The surface this binder covers is mostly helical, with an exposed tryptophan, a few small side chains, an aspartate and several positively charged residues. It belongs to a helix-turn-helix domain protein from Microbacterium.

Target sequence: MTITATGEHALLTIDEVATELRRTPASVRWLIQDGQLKSGKLGGRRLIRRSDLNAWIEAAFAEAG

The binder is a 93-residue miniprotein that meets this surface with its first two helices and the loop after them.

Starting binder sequence: SEAMMRFKLEEQRRLAAKFDRLFREEGVSSAAAINEVHDHMFERFDVAFPSDDQEGAGPPAPPGQWPEVVAEIEADVMAIFKEVVVRAKAAAQ

The two are predicted to dock like this:
Amino acid sequence: MTITATGEHALLTIDEVATELRRTPASVRWLIQDGQLKSGKLGGRRLIRRSDLNAWIEAAFAEAG
Amino acid sequence: SEAMMRFKLEEQRRLAAKFDRLFREEGVSSAAAINEVHDHMFERFDVAFPSDDQEGAGPPAPPGQWPEVVAEIEADVMAIFKEVVVRAKAAAQ
């Protein structure tokens, strides 16, 4: 059973983030490379914290008007 | 490589700014329309200039070809931009 993250320690892959944003993995890599979306490497994998994704989502929706 | 990733980032920033300006000039501010163009652009950059986070990626473009590859990407994205603008205006949104 996959435990659904409830915010505090969930770690997402680039593909998972892309799916949630309904965008491409390339767009997520761009956000990371440009410095918009915080990420880190753990065990050779690039991962994004749920809290950092949520903050970015809120900022992006505030602009989408 | 570090040089490739720096070139990729610089060119992505340049083209993103260009098309953001072009959308403003056309009066199209929809995030969905802008993201459609950006998604296509960044996908093309990821094919030509793969990052270390991409499993199974093909070989990167040779350094002597980087400007030509970006010019091809820009032309392709321009064509997509024109289609997206037409659709956005036709939707009357």

Nothing here is measured: both the structures and the effects on binding are computed predictions. Each design makes one substitution in the current lead, the best binder so far, which at first is the starting sequence.

Problem: Asp52, in the binder's loop, forms a salt bridge with target Lys41. In your view, is Asp52Trp a gain or a loss for binding?

Solution: A large predicted loss. The binder no longer has a reliable placement on the target. A bulky, neutral ring cannot replace the charge pairing, which probably accounts for the damage.

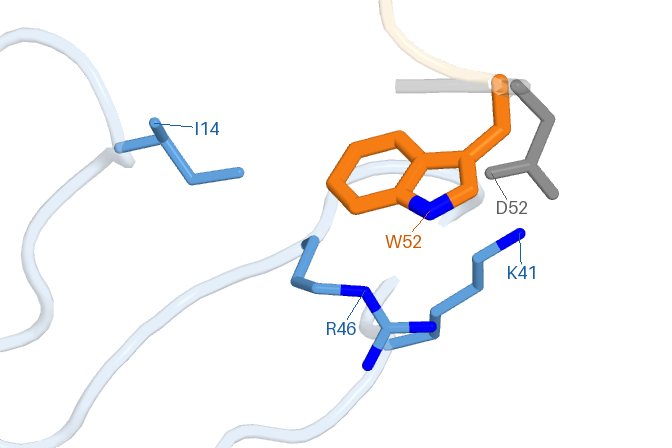
Asp52Trp is laid onto the earlier design's pose, with the old side chain gray, the new one orange, and target Ile14, Lys41 and Arg46 blue. Dashes in these pictures mark polar contacts in a single prediction; a bond that most other predictions lack is treated as absent in the text.

Problem: Met5, in the binder's first helix, just grazes target Gln33. How would you characterise the impact of Met5Leu on the bound state?

Solution: The modelled bound state is destabilised. Leucine actually rests more fully against target Gln33, so the contacts do not explain the decline.

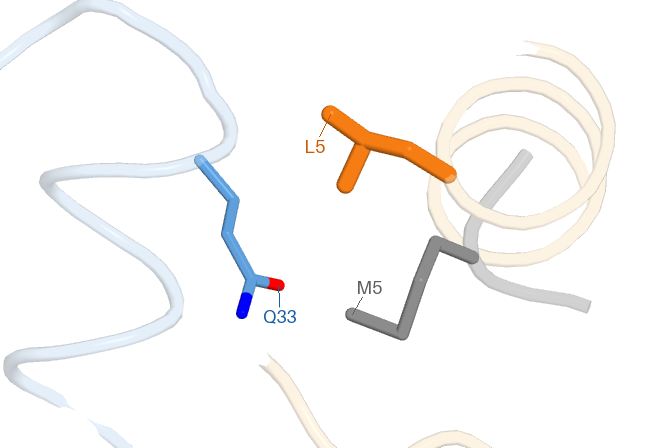
Met5Leu is shown beside target Gln33.

Problem: Asp52Arg puts a positive side chain at the binder loop position that pairs with target Lys41. What is the consequence for binding, in brief?

Solution: A steep predicted decline, with no dependable pose. Arginine would be expected to repel the lysine. Since neutral tryptophan also fails here, the simplest shared explanation is the missing negative charge.

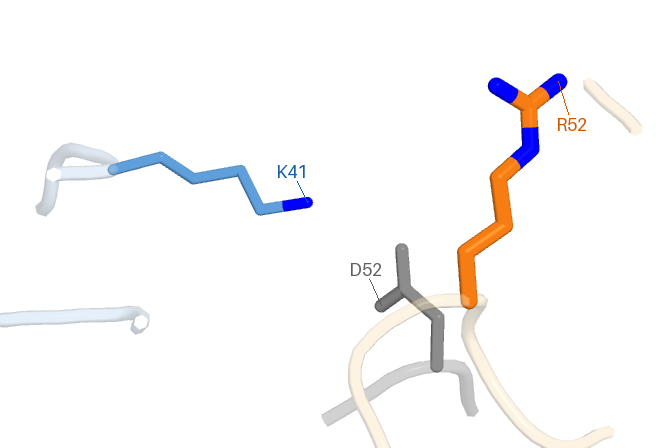
Asp52Arg is shown with target Lys41.

Problem: Asp39, in the binder's second helix, makes a salt bridge to target Arg23, lies against target Thr24 and hydrogen-bonds to target Ser27. Is Asp39Tyr a gain or a loss?

Solution: A loss, by prediction. Tyrosine touches the same residues but makes neither polar bond. Although binder Asp53 gains a salt bridge to target Arg29, this apparently does not compensate.

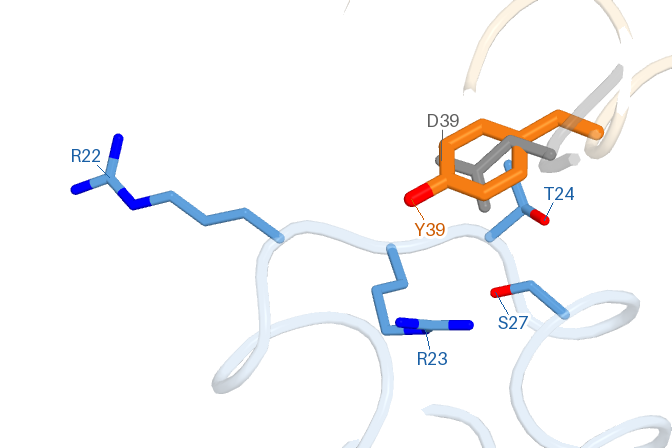
Asp39Tyr is shown among target Arg22, Arg23, Thr24 and Ser27.

Problem: Phe42, in the binder's second helix, sits against target Ala26, Ser27 and Trp30. What does Phe42Trp do to the bound state?

Solution: It is predicted to destabilise it. The new ring keeps the same neighbours, so no lost contact accounts for this. Perhaps the smaller phenyl ring fits the patch more comfortably.

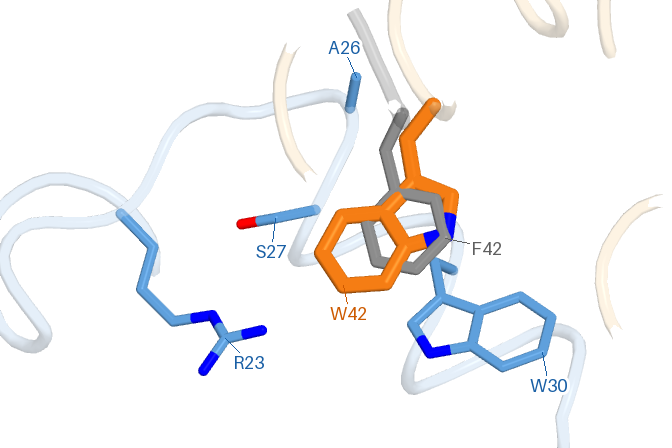
Phe42Trp is shown with target Arg23, Ala26, Ser27 and Trp30.

Problem: Asp39Gln places a longer, neutral amide where the binder meets target Arg23, Thr24 and Ser27. Which verdict describes the expected effect on binding?

Solution: Decline. The pose is too uncertain for new contacts to be read. Glutamine can form hydrogen bonds but, like tyrosine, carries no charge, suggesting that the salt bridge to target Arg23 matters.

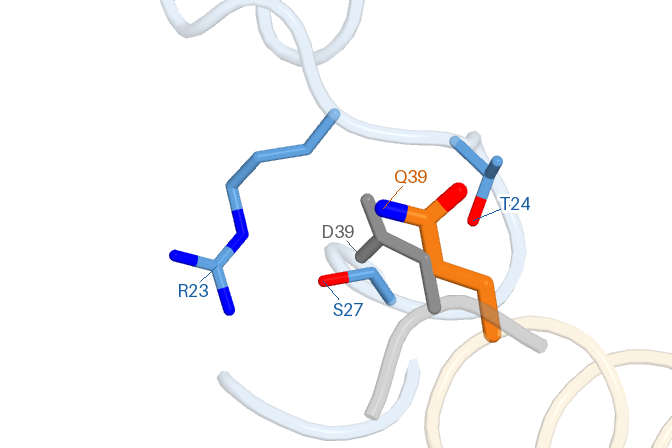
Asp39Gln is shown near target Arg23, Thr24 and Ser27.

Problem: Lys8, in the binder's first helix, only brushes target Gln33. Would you call Lys8Leu a gain or a loss?

Solution: A large loss in predicted binding, and the complex has no convincing arrangement. So faint an original contact does not explain so strong an effect.

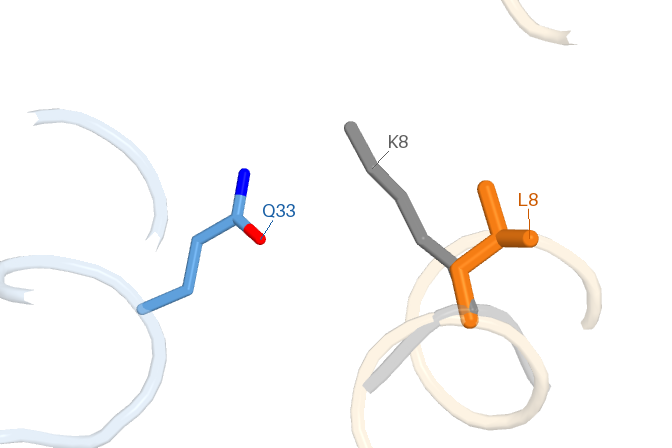
Lys8Leu is overlaid on the earlier design's pose beside target Gln33.

Problem: Asp53, in the binder's loop, lies against target Arg46 and forms a salt bridge with it. How does Asp53Ser affect the bound state?

Solution: The computed bound state is strongly destabilised, and its geometry becomes uncertain. Serine is small and polar, but that seems a poor replacement for a carboxylate facing arginine.

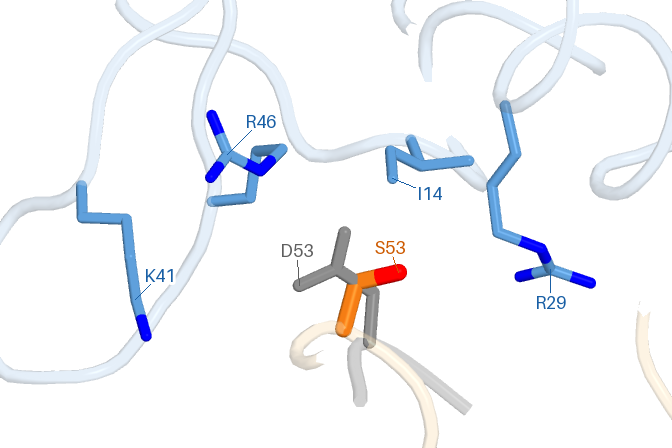
Asp53Ser is shown with target Ile14, Arg29, Lys41 and Arg46.

Problem: Asp53Ala trims the same binder residue, the partner of target Arg46, to a methyl side chain. How would you sum up the binding consequence?

Solution: A sharp predicted decline. Again no trustworthy pose emerges. Alanine is unlikely to crowd anything, so the cause is probably the interaction it removes.

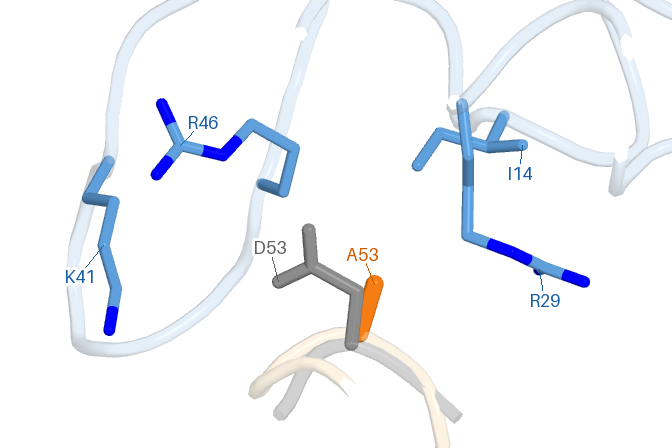
Asp53Ala is shown amid target Ile14, Arg29, Lys41 and Arg46.

Problem: Asp53Phe exchanges that binder aspartate, and its salt bridge to target Arg46, for an aromatic ring. Is this a gain or a loss?

Solution: A predicted loss, though less severe than with serine or alanine. The ring might recover some packing, but the pose is too doubtful to tell. All three replacements point to a need for negative charge.

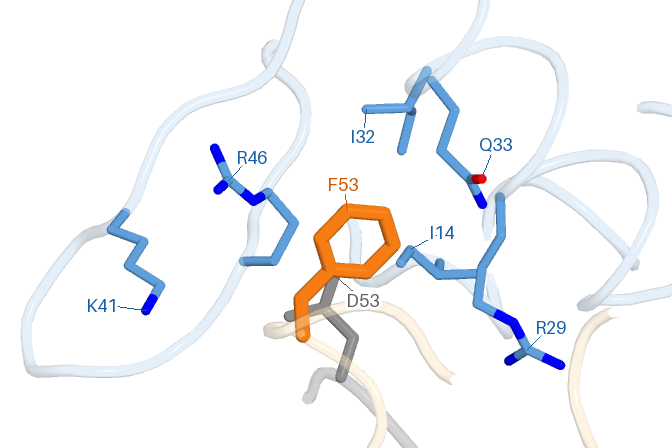
Asp53Phe is shown with target Ile14, Arg29, Ile32, Gln33, Lys41 and Arg46.

Problem: Asp46, in the binder's second helix, touches target Ala26 and Arg29 and forms a salt bridge with the latter. What is the impact of Asp46Trp on the bound state?

Solution: The modelled complex is greatly destabilised and lacks a well-defined arrangement. Lost charge pairing and added bulk are both plausible causes, and this design cannot separate them.

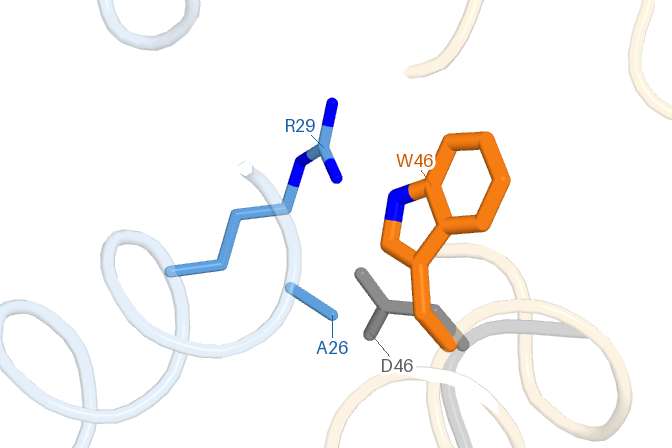
Asp46Trp is laid onto the earlier design's pose next to target Ala26 and Arg29.

Problem: Lys82, in the binder's third helix, has no lasting contact with the target. What is the predicted binding consequence of Lys82Pro?

Solution: Improvement. This design becomes the current lead. Proline makes no lasting target contact either, so the interface offers no explanation. Proline usually disrupts helices and might alter the binder's own shape, but that is conjecture.

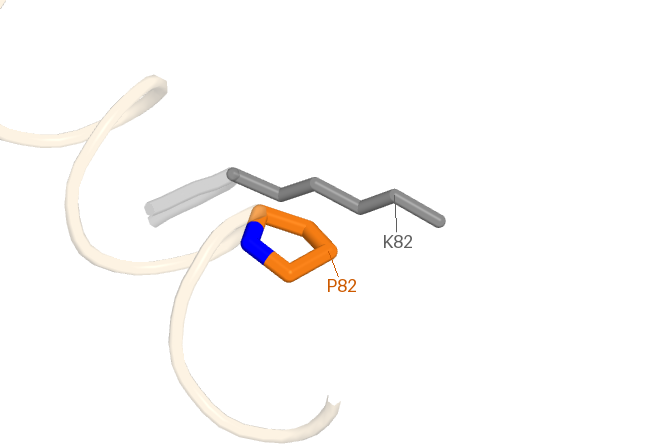
Lys82Pro is shown with no target residue near enough to draw.

Problem: Ala16, in the binder's first helix, does not consistently reach the target. With Lys82Pro in place, is Ala16Lys a gain or a loss?

Solution: A predicted gain, and the current lead now carries both substitutions. The lysine lies against target Trp30, while binder Leu9 and Arg13 give up their contacts with that ring. Lysine's long hydrocarbon stem and positive tip both suit an aromatic face, which may explain why the exchange pays.

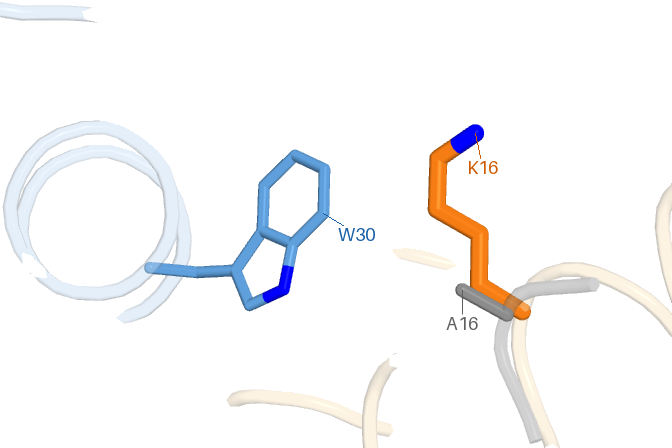
Ala16Lys is shown beside target Trp30.

Problem: Ser51, in the binder's loop, makes glancing contact with target Arg29. How would you characterise the bound state after Ser51Arg?

Solution: It is predicted to be destabilised. The new arginine sits close to target Arg46, and binder Asp53 loses its packing against that residue. Repulsion between the positive charges is the likely cause.

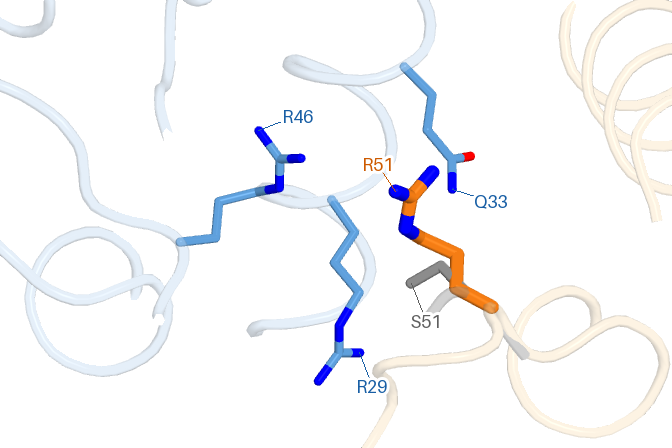
Ser51Arg is shown with target Arg29, Gln33 and Arg46.

Problem: His38, in the binder's second helix, lightly touches target Arg23 and Ser27. Briefly, what effect does His38Leu have on binding?

Solution: Essentially none is predicted, so the current lead stands. Leucine has no persistent target contact. Binder Leu9 and Arg13 return to target Trp30, while binder Asp39 loses its hydrogen bond to target Ser27, and these shifts may cancel.

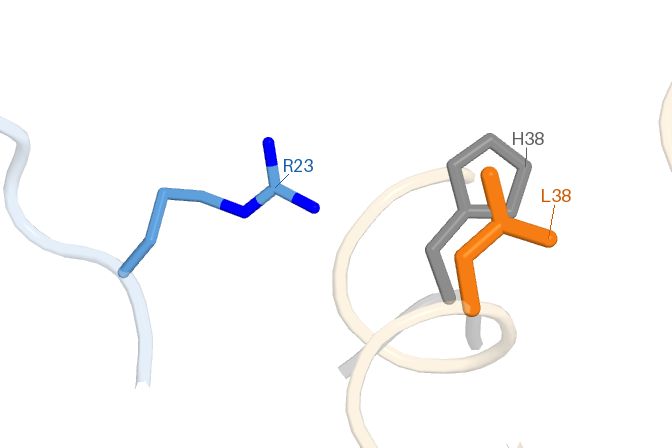
His38Leu is shown near target Arg23.

Problem: Glu68, in the binder's third helix, has no regular partner on the target. Is the charge reversal Glu68Arg a gain or a loss?

Solution: Seemingly neither: predicted binding is about the same, and the substitution is not kept. The arginine also finds no partner, so the charge here probably matters little to the interface.

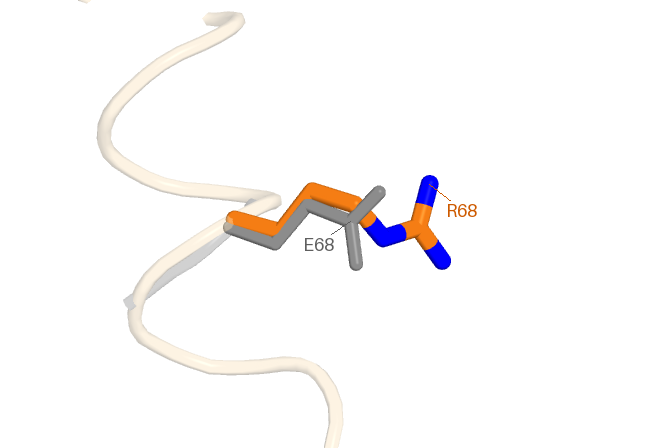
Glu68Arg is shown without target residues, none being close enough to draw.

Problem: Gln12, in the binder's first helix, rests on target Trp30. What happens to the bound state with Gln12Tyr?

Solution: It is severely destabilised in the prediction, and the binder cannot be placed with confidence. Aromatic rings often pair well, but there may be too little room for a rigid tyrosine where binder Lys16 and Phe42 already meet that tryptophan.

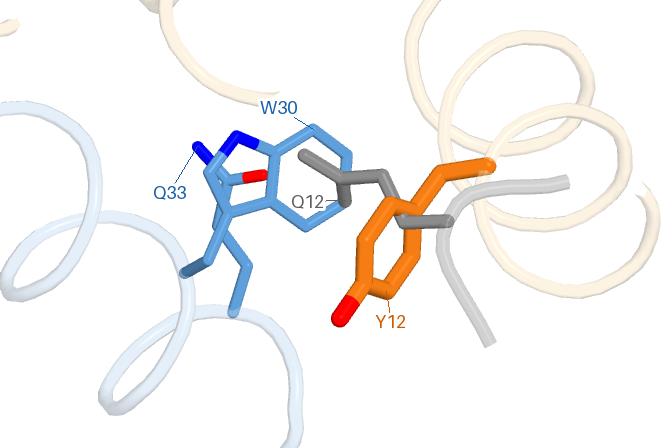
Gln12Tyr is shown with target Trp30 and Gln33.

The best design overall carries Lys82Pro and Ala16Lys. Its predicted binding is far better than that of the starting design, and its interface is modelled with confidence.

Final binder sequence: SEAMMRFKLEEQRRLKAKFDRLFREEGVSSAAAINEVHDHMFERFDVAFPSDDQEGAGPPAPPGQWPEVVAEIEADVMAIFPEVVVRAKAAAQ

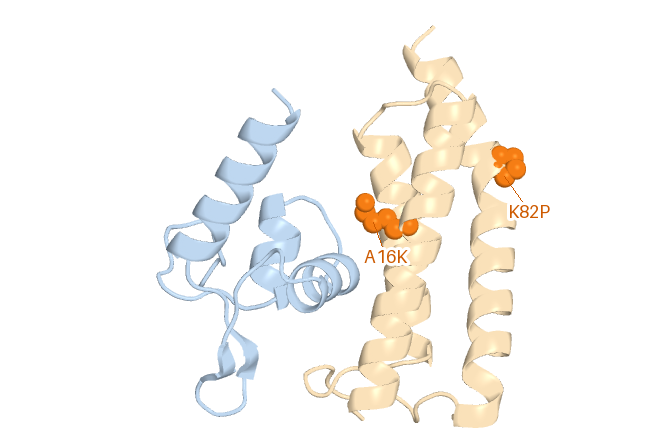
The whole final complex is shown with the target pale blue, the binder pale orange, and the side chains changed by Ala16Lys and Lys82Pro as orange spheres.

Against this target, the predictions favor acidic binder side chains facing the basic surface. In the final complex, binder Asp39 pairs with target Arg23, binder Asp46 with target Arg29, and binder Asp53 with target Arg29 and Arg46. Binder Asp52 is also worth keeping, although its initial bridge to target Lys41 is not among the final contacts. Every replacement tried at these aspartates lowers predicted binding.

Around target Trp30, the predictions favor a binder with phenylalanine at 42, glutamine at 12 and lysine at 16. Binder Leu9 and Arg13 engage target Asp34, and binder Asn35, Glu43 and Gln54 add further contacts, though no substitution tests any of these. Away from the interface, proline is favored at binder position 82 for reasons that remain unclear.

The binder changes that the predictions discourage are leucine at 5 or 8, larger aromatic side chains at 12 or 42, positive charge at loop positions 51 or 52, and removal of the aspartates that complement the target's positive charges.